# Mutating a nanobody against PilZ

The target was the bacterial pilus assembly protein PilZ: MAEKRNINRYRKRLQLRFGENGPAHMAFTEDISESGLFIRTSRVYPPNTNLEIELLSIEDDELVNMKGVVMWAKAVPSALLRTAKKSGMGVKITNITSGEECYNKLLD

The starting nanobody, numbered sequentially along its chain: QVQLVESGGGLVQPGGSLRLSCAASRSVSGFSWYGWYRQAPGKERESVASHIVGLGTFYADSVKGRFTISRDNAKNTVYLQMNSLKPEDTAVYYCTTIDEDEDEPSWGQGTQVTVSS

Backbone model:
């Protein structure tokens, strides 16, 4: 059963790594929710890309490992990167492979 | 917020074609991303086709070669041409876009496509 949209989103800038073949690229979240994250990055992937993600939990000083799928991507031309809007990806969490309790504590 | 209205869905036999339209309340030429998603009963919404301005056009593997996304700036309209339709393409199809000034996509209310003999 598909999860409902419009669940609570929390504006948190959390450090993470992400990538298709391992979490090689550094970025920060813009917000997080029970089902997803917005990853702020100029390295965007097209929708349906599967990602591996390592999210740093500041509260527990440990990593949350998860898998996700890109739901949408926004690429801002480099001439506009210094304005108000940022490139990034909306990523749906498909699985939290470790650290789920730590992740849930971040949802506040 | 841009308003999006989908149309062009309906009942079609396998092998048939449909063209979906998505009318936008403002110019689509300023959109940093636009796309089509679908949701079949009991399944999660999935991307079917998308265009990311500055990066390119992308299709789900299941529709590649059969579906084409396009836009007409003069009509503020995004299209999805769907050819060689299969029963597996049955779903509600949603148009979506994100502007360079938005932090999340806008969505239409959807149009039903049913592929059945």
């Amino acid at each position: 059963m598909a999860e409902k949209r419009n669940i609570n989103r929390y504006r948190k800038r959390l450090q993470l790594r992400f990538g298709e073949n391992g979490p090689a690229h550094m970025a920060f979240t813009e917000d997080i929710s029970e089902s997803g994250l917005f990853i702020r990055t100029s390295r965007v992937y097209p929708p349906n890309t599967n990602l591996e993600i390592e999210l740093l939990s500041i509260e527990d000083d440990e990593l949350v490992n998860m898998k996700g799928v890109v739901m949408w991507a926004k690429a801002v031309p480099s001439a506009l990167l210094r304005t108000a809007k940022k490139s990034g990806m909306g990523v749906k969490i498909t699985n939290i492979t470790s650290g789920e309790e730590c992740y849930n504590k971040l949802l506040d | 917020q841009v308003q999006l209205v989908e149309s062009g869905g309906g009942l079609v036999q396998p092998g048939g074609s449909l063209r979906l339209s998505c009318a936008a309340s403002r110019s689509v030429s300023g959109f940093s991303w636009y796309g089509w998603y679908r949701q079949a009963p009991g399944k999660e919404r999935e991307s079917v086709a998308s265009h990311i301005v500055g990066l390119g056009t992308f299709y789900a593997d299941s529709v590649k070669g059969r579906f084409t996304i396009s836009r007409d700036n003069a009509k503020n309209t995004v299209y999805l041409q769907m050819n060689s339709l299969k029963p597996e393409d049955t779903a509600v199809y949603y148009c979506t876009t994100i502007d360079e000034d938005e932090d999340e996509p806008s969505w239409g209310q959807g149009t039903q496509v049913t592929v059945s003999s």

All structures and binding changes here were computed predictions, not experimental observations.

## The CDR2 and CDR3 contacts

The first variant combined D99Q and P105V in CDR3, where Asp99 grazed the target's Lys74 and Pro105 rested against its Trp72. The predicted interaction was greatly weakened, and the starting design remained the reference. No reliable bound structure emerged, so the cause was unclear.

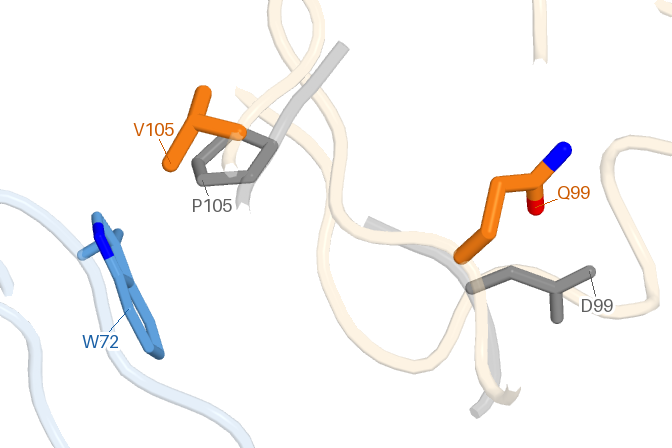
D99Q and P105V with target Trp72, showing old side chains in gray, new ones in orange and target residues in blue. Only one of the repeated predictions is pictured each time, with dashes for its possible hydrogen bonds; a bond that most other predictions lack is treated as absent in the text.

F58I and P105I replaced two rings: Phe58 in CDR2, which lay against target Pro46, and Pro105 on target Trp72. Together they sharply lowered predicted affinity, leaving no dependable pose. Both rings may have fitted their partners better than a branched isoleucine, but neither mutation was isolated.

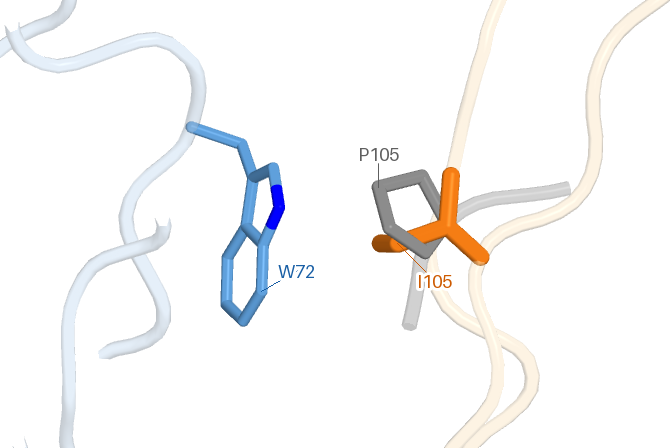
P105I with target Trp72, the variant overlaid on the earlier design's pose.

S50E and V53I both fell in CDR2, where Ser50 sat against target Pro47 and Val53 brushed target Ala75. Predicted affinity was far lower than the reference's, and the binding mode was uncertain. A long, charged glutamate may have been hard to accommodate against a nonpolar proline ring.

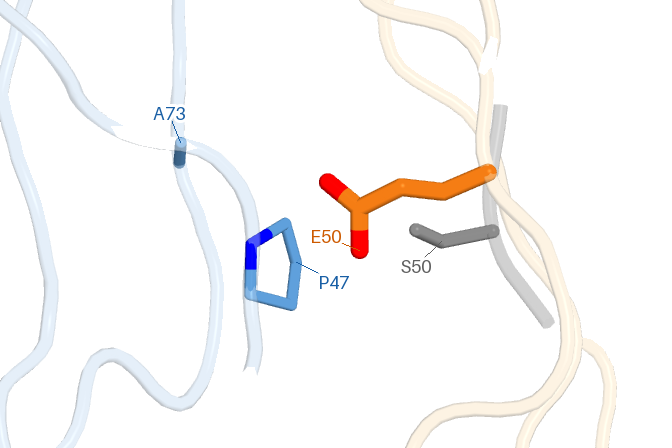
S50E with target Pro47 and Ala73.

S50E was next paired with F58W, enlarging the residues on target Pro47 and Pro46, respectively. Swapped into the reference, they severely impaired predicted binding, again without a trustworthy pose. Two losses sharing Glu50 made it a suspect, although the tryptophan could also have crowded the site.

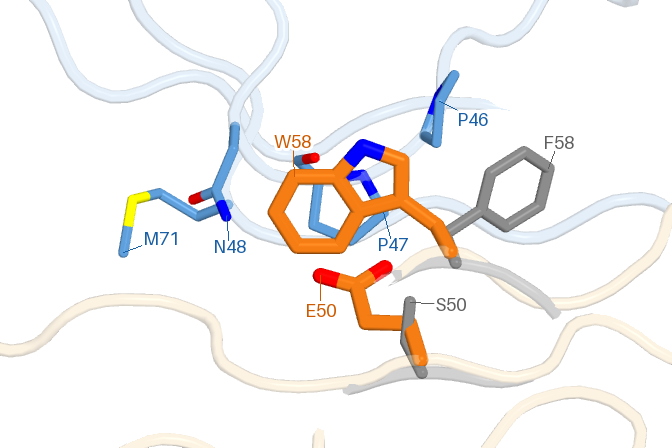
S50E and F58W overlaid on the earlier design's pose, with target Pro46, Pro47, Asn48 and Met71.

I52L and L55D altered Ile52, which leaned on target Pro46, and Leu55, which just reached target Val44. The predicted outcome was a large loss, and the nanobody could not be placed reliably. Reshaping one side chain and charging the other may have spoiled the match to this hydrophobic loop.

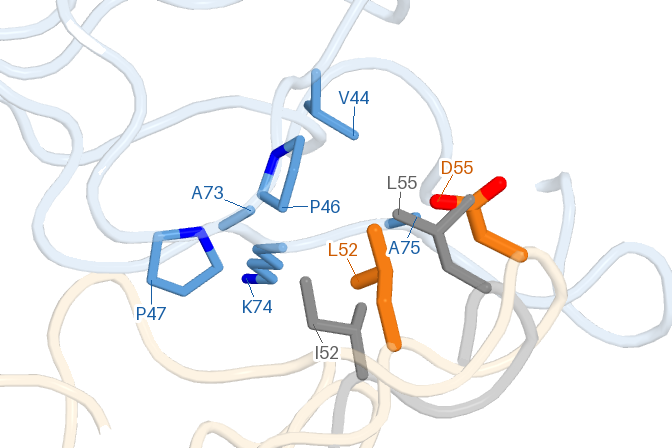
I52L and L55D with target Val44, Pro46, Pro47 and Ala73 through Ala75.

## The strand around target Trp72

P105L changed only the proline on target Trp72. The predicted interaction was strengthened, and this variant became the reference. Leu105 touched both Trp72 and the neighboring Met71, so broader hydrophobic coverage was a plausible reason. The binder's Glu100 and Glu102 lost backbone hydrogen bonds to target Lys74, while Glu100 gained a salt bridge to it.

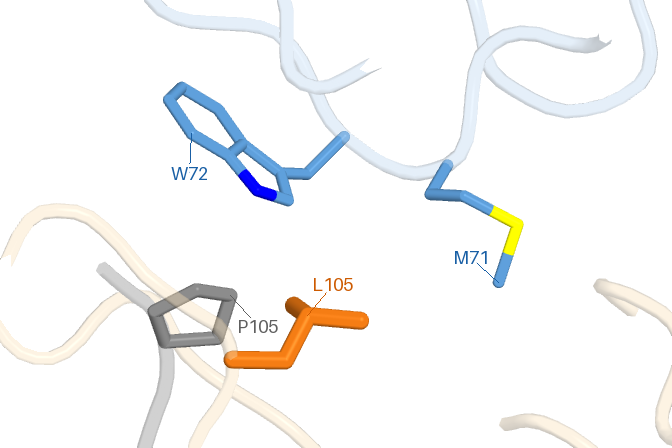
P105L with target Met71 and Trp72.

W33N and D101A replaced Trp33 in CDR1, which packed against target Pro47 and Trp72, and Asp101, which had no lasting contact. The pair raised predicted affinity, and both were kept. Asn33 traded the packing for a hydrogen bond to the backbone of target Ala73. An exposed strand edge can suit a small amide, which may explain the gain, though D101A could have contributed.

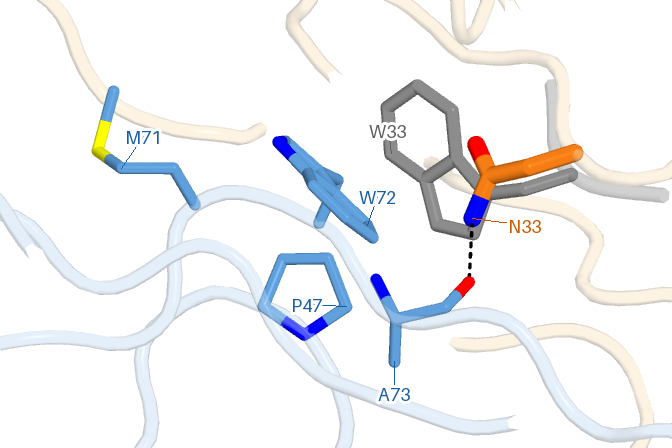
W33N with target Pro47, Met71, Trp72 and Ala73.

## CDR1 and the acidic stretch of CDR3

V28I lengthened a CDR1 side chain that made no consistent target contact. Predicted affinity was similar to that of the reference, which was retained. Ile28 also stayed clear of the target, consistent with the lack of effect.

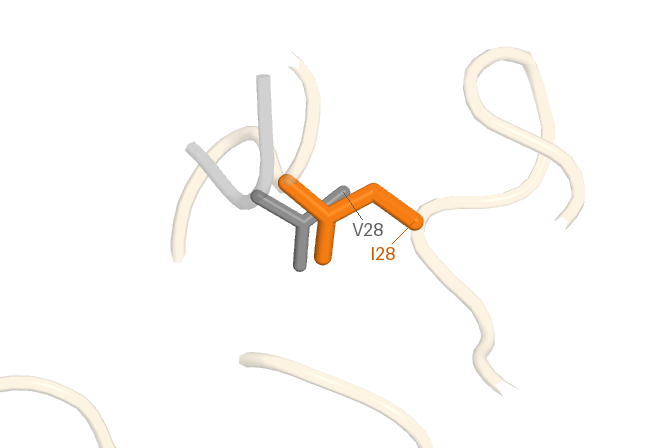
V28I, with no target residue near enough to be drawn.

D103V and E104L removed two negative charges. Asp103 had formed a salt bridge with target Lys74, packed on Phe38 and hydrogen-bonded through its backbone to Arg9, while Glu104 skimmed target Arg9 and Trp72. The mutations badly impaired predicted binding and were dropped. The pose moved, Val103 only grazed Trp72, Leu104 made no stable contact, and the binder's Glu100 lost its salt bridge. Hydrophobic side chains probably could not replace acids facing this basic surface.

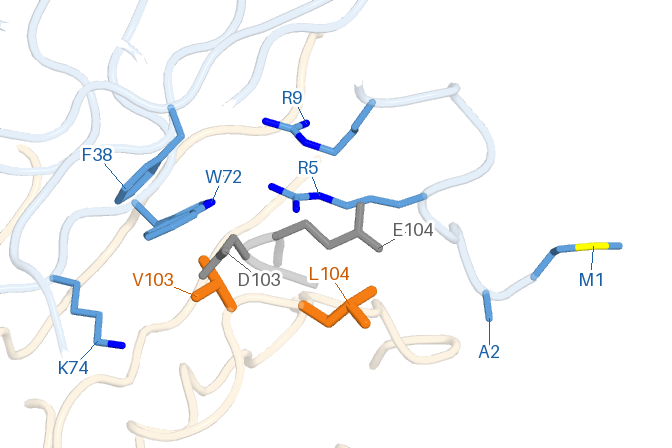
D103V and E104L with target residues including Arg9, Phe38, Trp72 and Lys74.

S29L and L105P changed Ser29, which had no persistent contact, and reverted Leu105, which covered target Met71 and Trp72. The predicted outcome was an improvement, giving a new reference. Leu29 made no steady contact either, and Pro105 touched only Trp72, but the nanobody repositioned. Its Asn33 now packed on target Lys74 and hydrogen-bonded to the backbone of Ala75, a residue its Val53 also packed against.

In exchange, the binder lost Tyr37's packing on Met71, Glu100's salt bridge to Lys74 and Glu102's backbone bond to Arg9. Since leucine had earlier beaten proline, the preference at 105 may have depended on the surrounding sequence and pose.

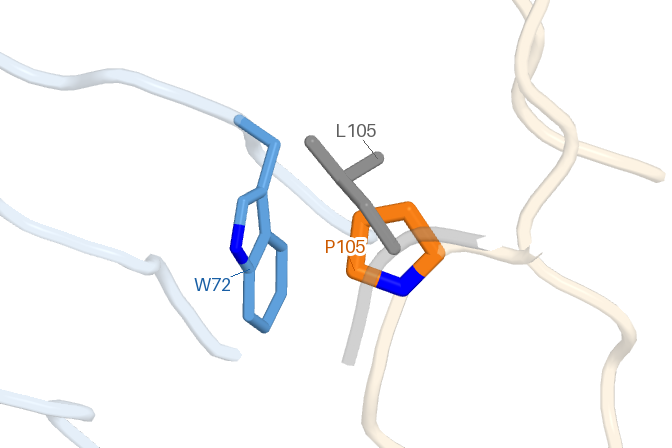
L105P with target Trp72, the old binder overlaid on the new pose.

E100D shortened Glu100, which packed against target Leu80 and made backbone hydrogen bonds with target Lys74 and Lys85. The predicted interaction was preserved, and the reference stayed. Asp100 kept both bonds and touched target Ala84 instead of Leu80, apparently an even trade.

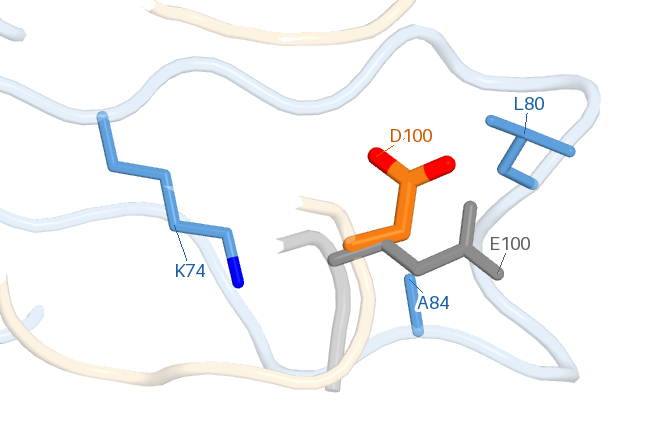
E100D with target Lys74, Leu80 and Ala84.

F58Y and D103Y introduced two tyrosines. Phe58 lay on target Pro46, while Asp103 now formed salt bridges with target Arg40, Lys74 and Lys85, packed on Phe38 and Lys85, and sat near the like-charged Glu30. The pair lowered predicted affinity and was not kept. Tyr58 retained Pro46, and Tyr103 packed against target Glu30, Phe38 and Lys86. Losing the salt bridges probably outweighed that packing and any relief of repulsion.

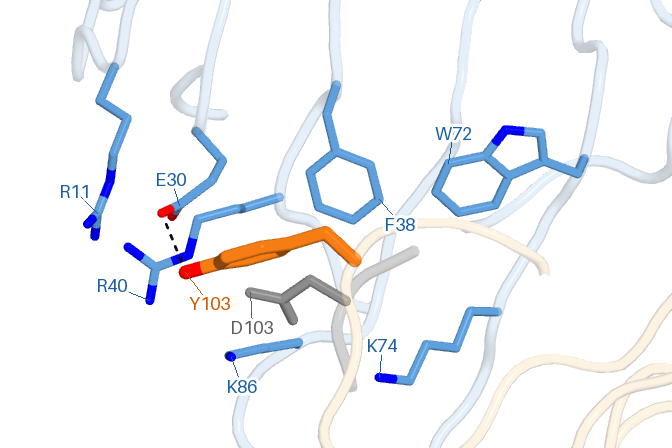
D103Y with target residues including Glu30, Phe38, Arg40, Lys74 and Lys86.

S50G and D103G stripped the side chains from the serine on target Pro47 and the aspartate in that basic patch. Predicted affinity was lower than the reference's. In a shifted pose, Gly50 lost contact and Gly103 scarcely reached target Trp72. The binder's Phe58 gained packing on Pro47 and its Ala101 a backbone bond to Lys74, but Glu100 left Leu80 and Glu102 lost its bond to Lys74. The missing charge was again a likely cause, though S50G may have shared the blame.

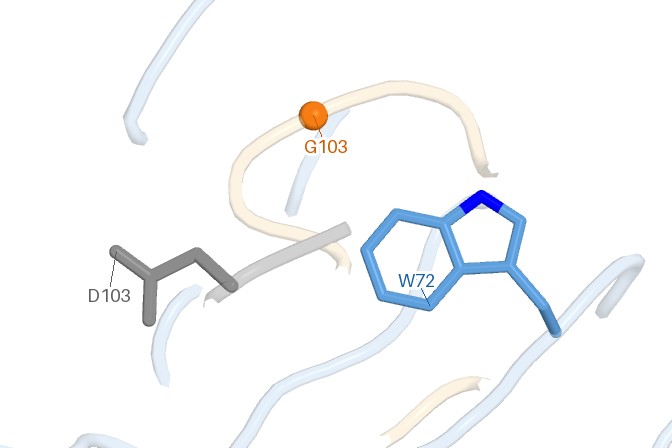
D103G with target Trp72, the old binder overlaid on the new pose.

## The surface from target Trp72 to Leu80

V28I and E100D were then combined, changing the noncontacting Val28 and the glutamate that met target Lys74, Leu80 and Lys85. Swapped in together, they boosted predicted binding and were carried forward. Ile28 still made no steady contact. Asp100 kept its backbone bond to Lys74, lost the one to Lys85, and packed on target Pro77 and Leu80.

The binder's Ser32 also reached Pro77, Tyr37 regained Met71, and Glu104 settled on Trp72 as Ile98 left it. Each mutation had been neutral separately, V28I on an older reference, so the gain may have come from a joint adjustment of CDR1 and CDR3.

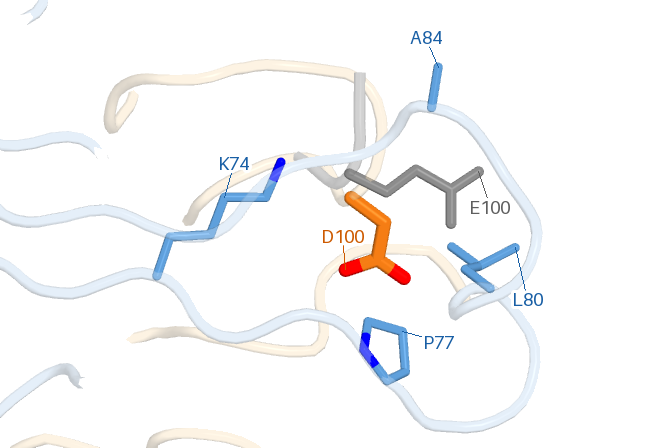
E100D with target Lys74, Pro77, Leu80 and Ala84.

I52V and D100E shortened the isoleucine on target Pro46 and lengthened the aspartate that met target Lys74, Pro77 and Leu80. The predicted outcome was a large loss, so the reference stood. Val52 touched target Ala73 instead of Pro46. Glu100 kept Lys74 and Leu80, but both it and the binder's Ser32 lost Pro77, while Ile98 returned to Trp72. Glutamate had been tolerated at 100 before, which pointed toward I52V without isolating it.

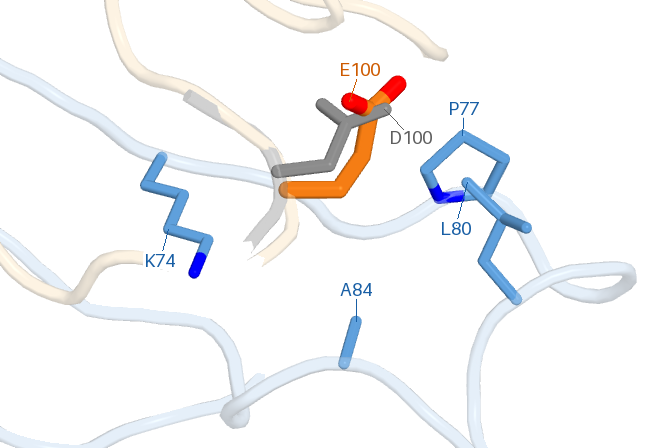
D100E with target Lys74, Pro77, Leu80 and Ala84.

I98F and P105R enlarged Ile98, which packed against target Lys74, and Pro105, on target Trp72. The predicted interaction was greatly weakened, and neither was kept. Phe98 touched Trp72 and Lys74, and Arg105 still met Trp72, but the pose changed. The binder's Asp100 and Glu102 lost their backbone bonds to Lys74 and Asp103 left Phe38, while Gln109 picked up target Met1. Extra bulk, or a positive charge near a basic surface, may have displaced CDR3.

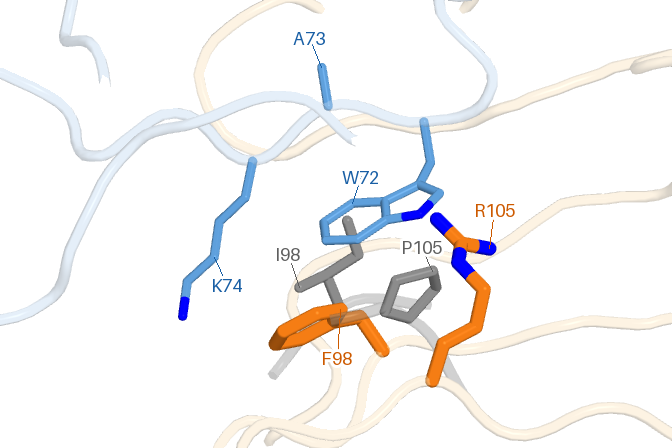
I98F and P105R with target Trp72, Ala73 and Lys74.

## What PilZ wanted from a binder

The best design carried V28I, S29L, W33N, E100D and D101A: QVQLVESGGGLVQPGGSLRLSCAASRSILGFSNYGWYRQAPGKERESVASHIVGLGTFYADSVKGRFTISRDNAKNTVYLQMNSLKPEDTAVYYCTTIDDAEDEPSWGQGTQVTVSS

Its predicted binding was far better than the starting design's, with a confidently modelled interface.

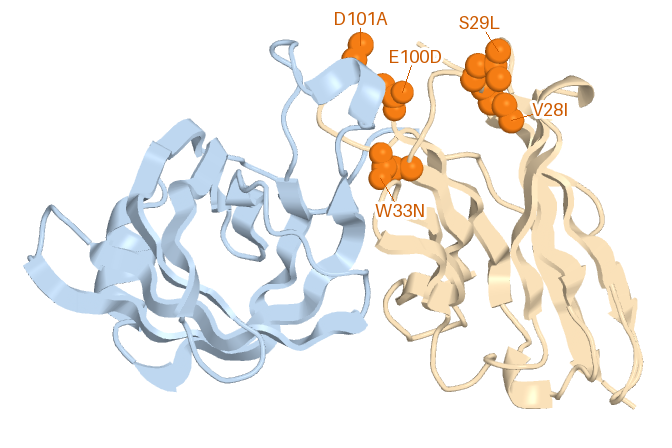
The final complex, with the target pale blue, the binder pale orange and side chains that differ from the start as orange spheres.

The predictions favored hydrophobic CDR2 residues along the target's Val44 to Pro47 loop: Leu55 on Val44, and Ile52 and Phe58 on Pro46, with a small Ser50 against Pro47. Around the target's Trp72 strand, they favored a polar Asn33 bonding to the backbone, Ile98 on Lys74, and proline or leucine at 105, depending on context. The untested framework residues Tyr37, Glu44 and Ser47 engaged target Met71, Lys92 and Asn48, respectively.

In CDR3, the predictions favored acids, with Asp103 paired with target Arg40 and Glu104 with Arg9. Asp100 and Glu102 held target Lys74 through their backbones, and Asp100 joined Ser32 and Val53 around target Pro77.

The changes to avoid, all inferred from paired mutations, were removing the charge at 103, adding acids at 50 or 55, reshaping Ile52 or Phe58, and putting phenylalanine at 98 alongside arginine at 105.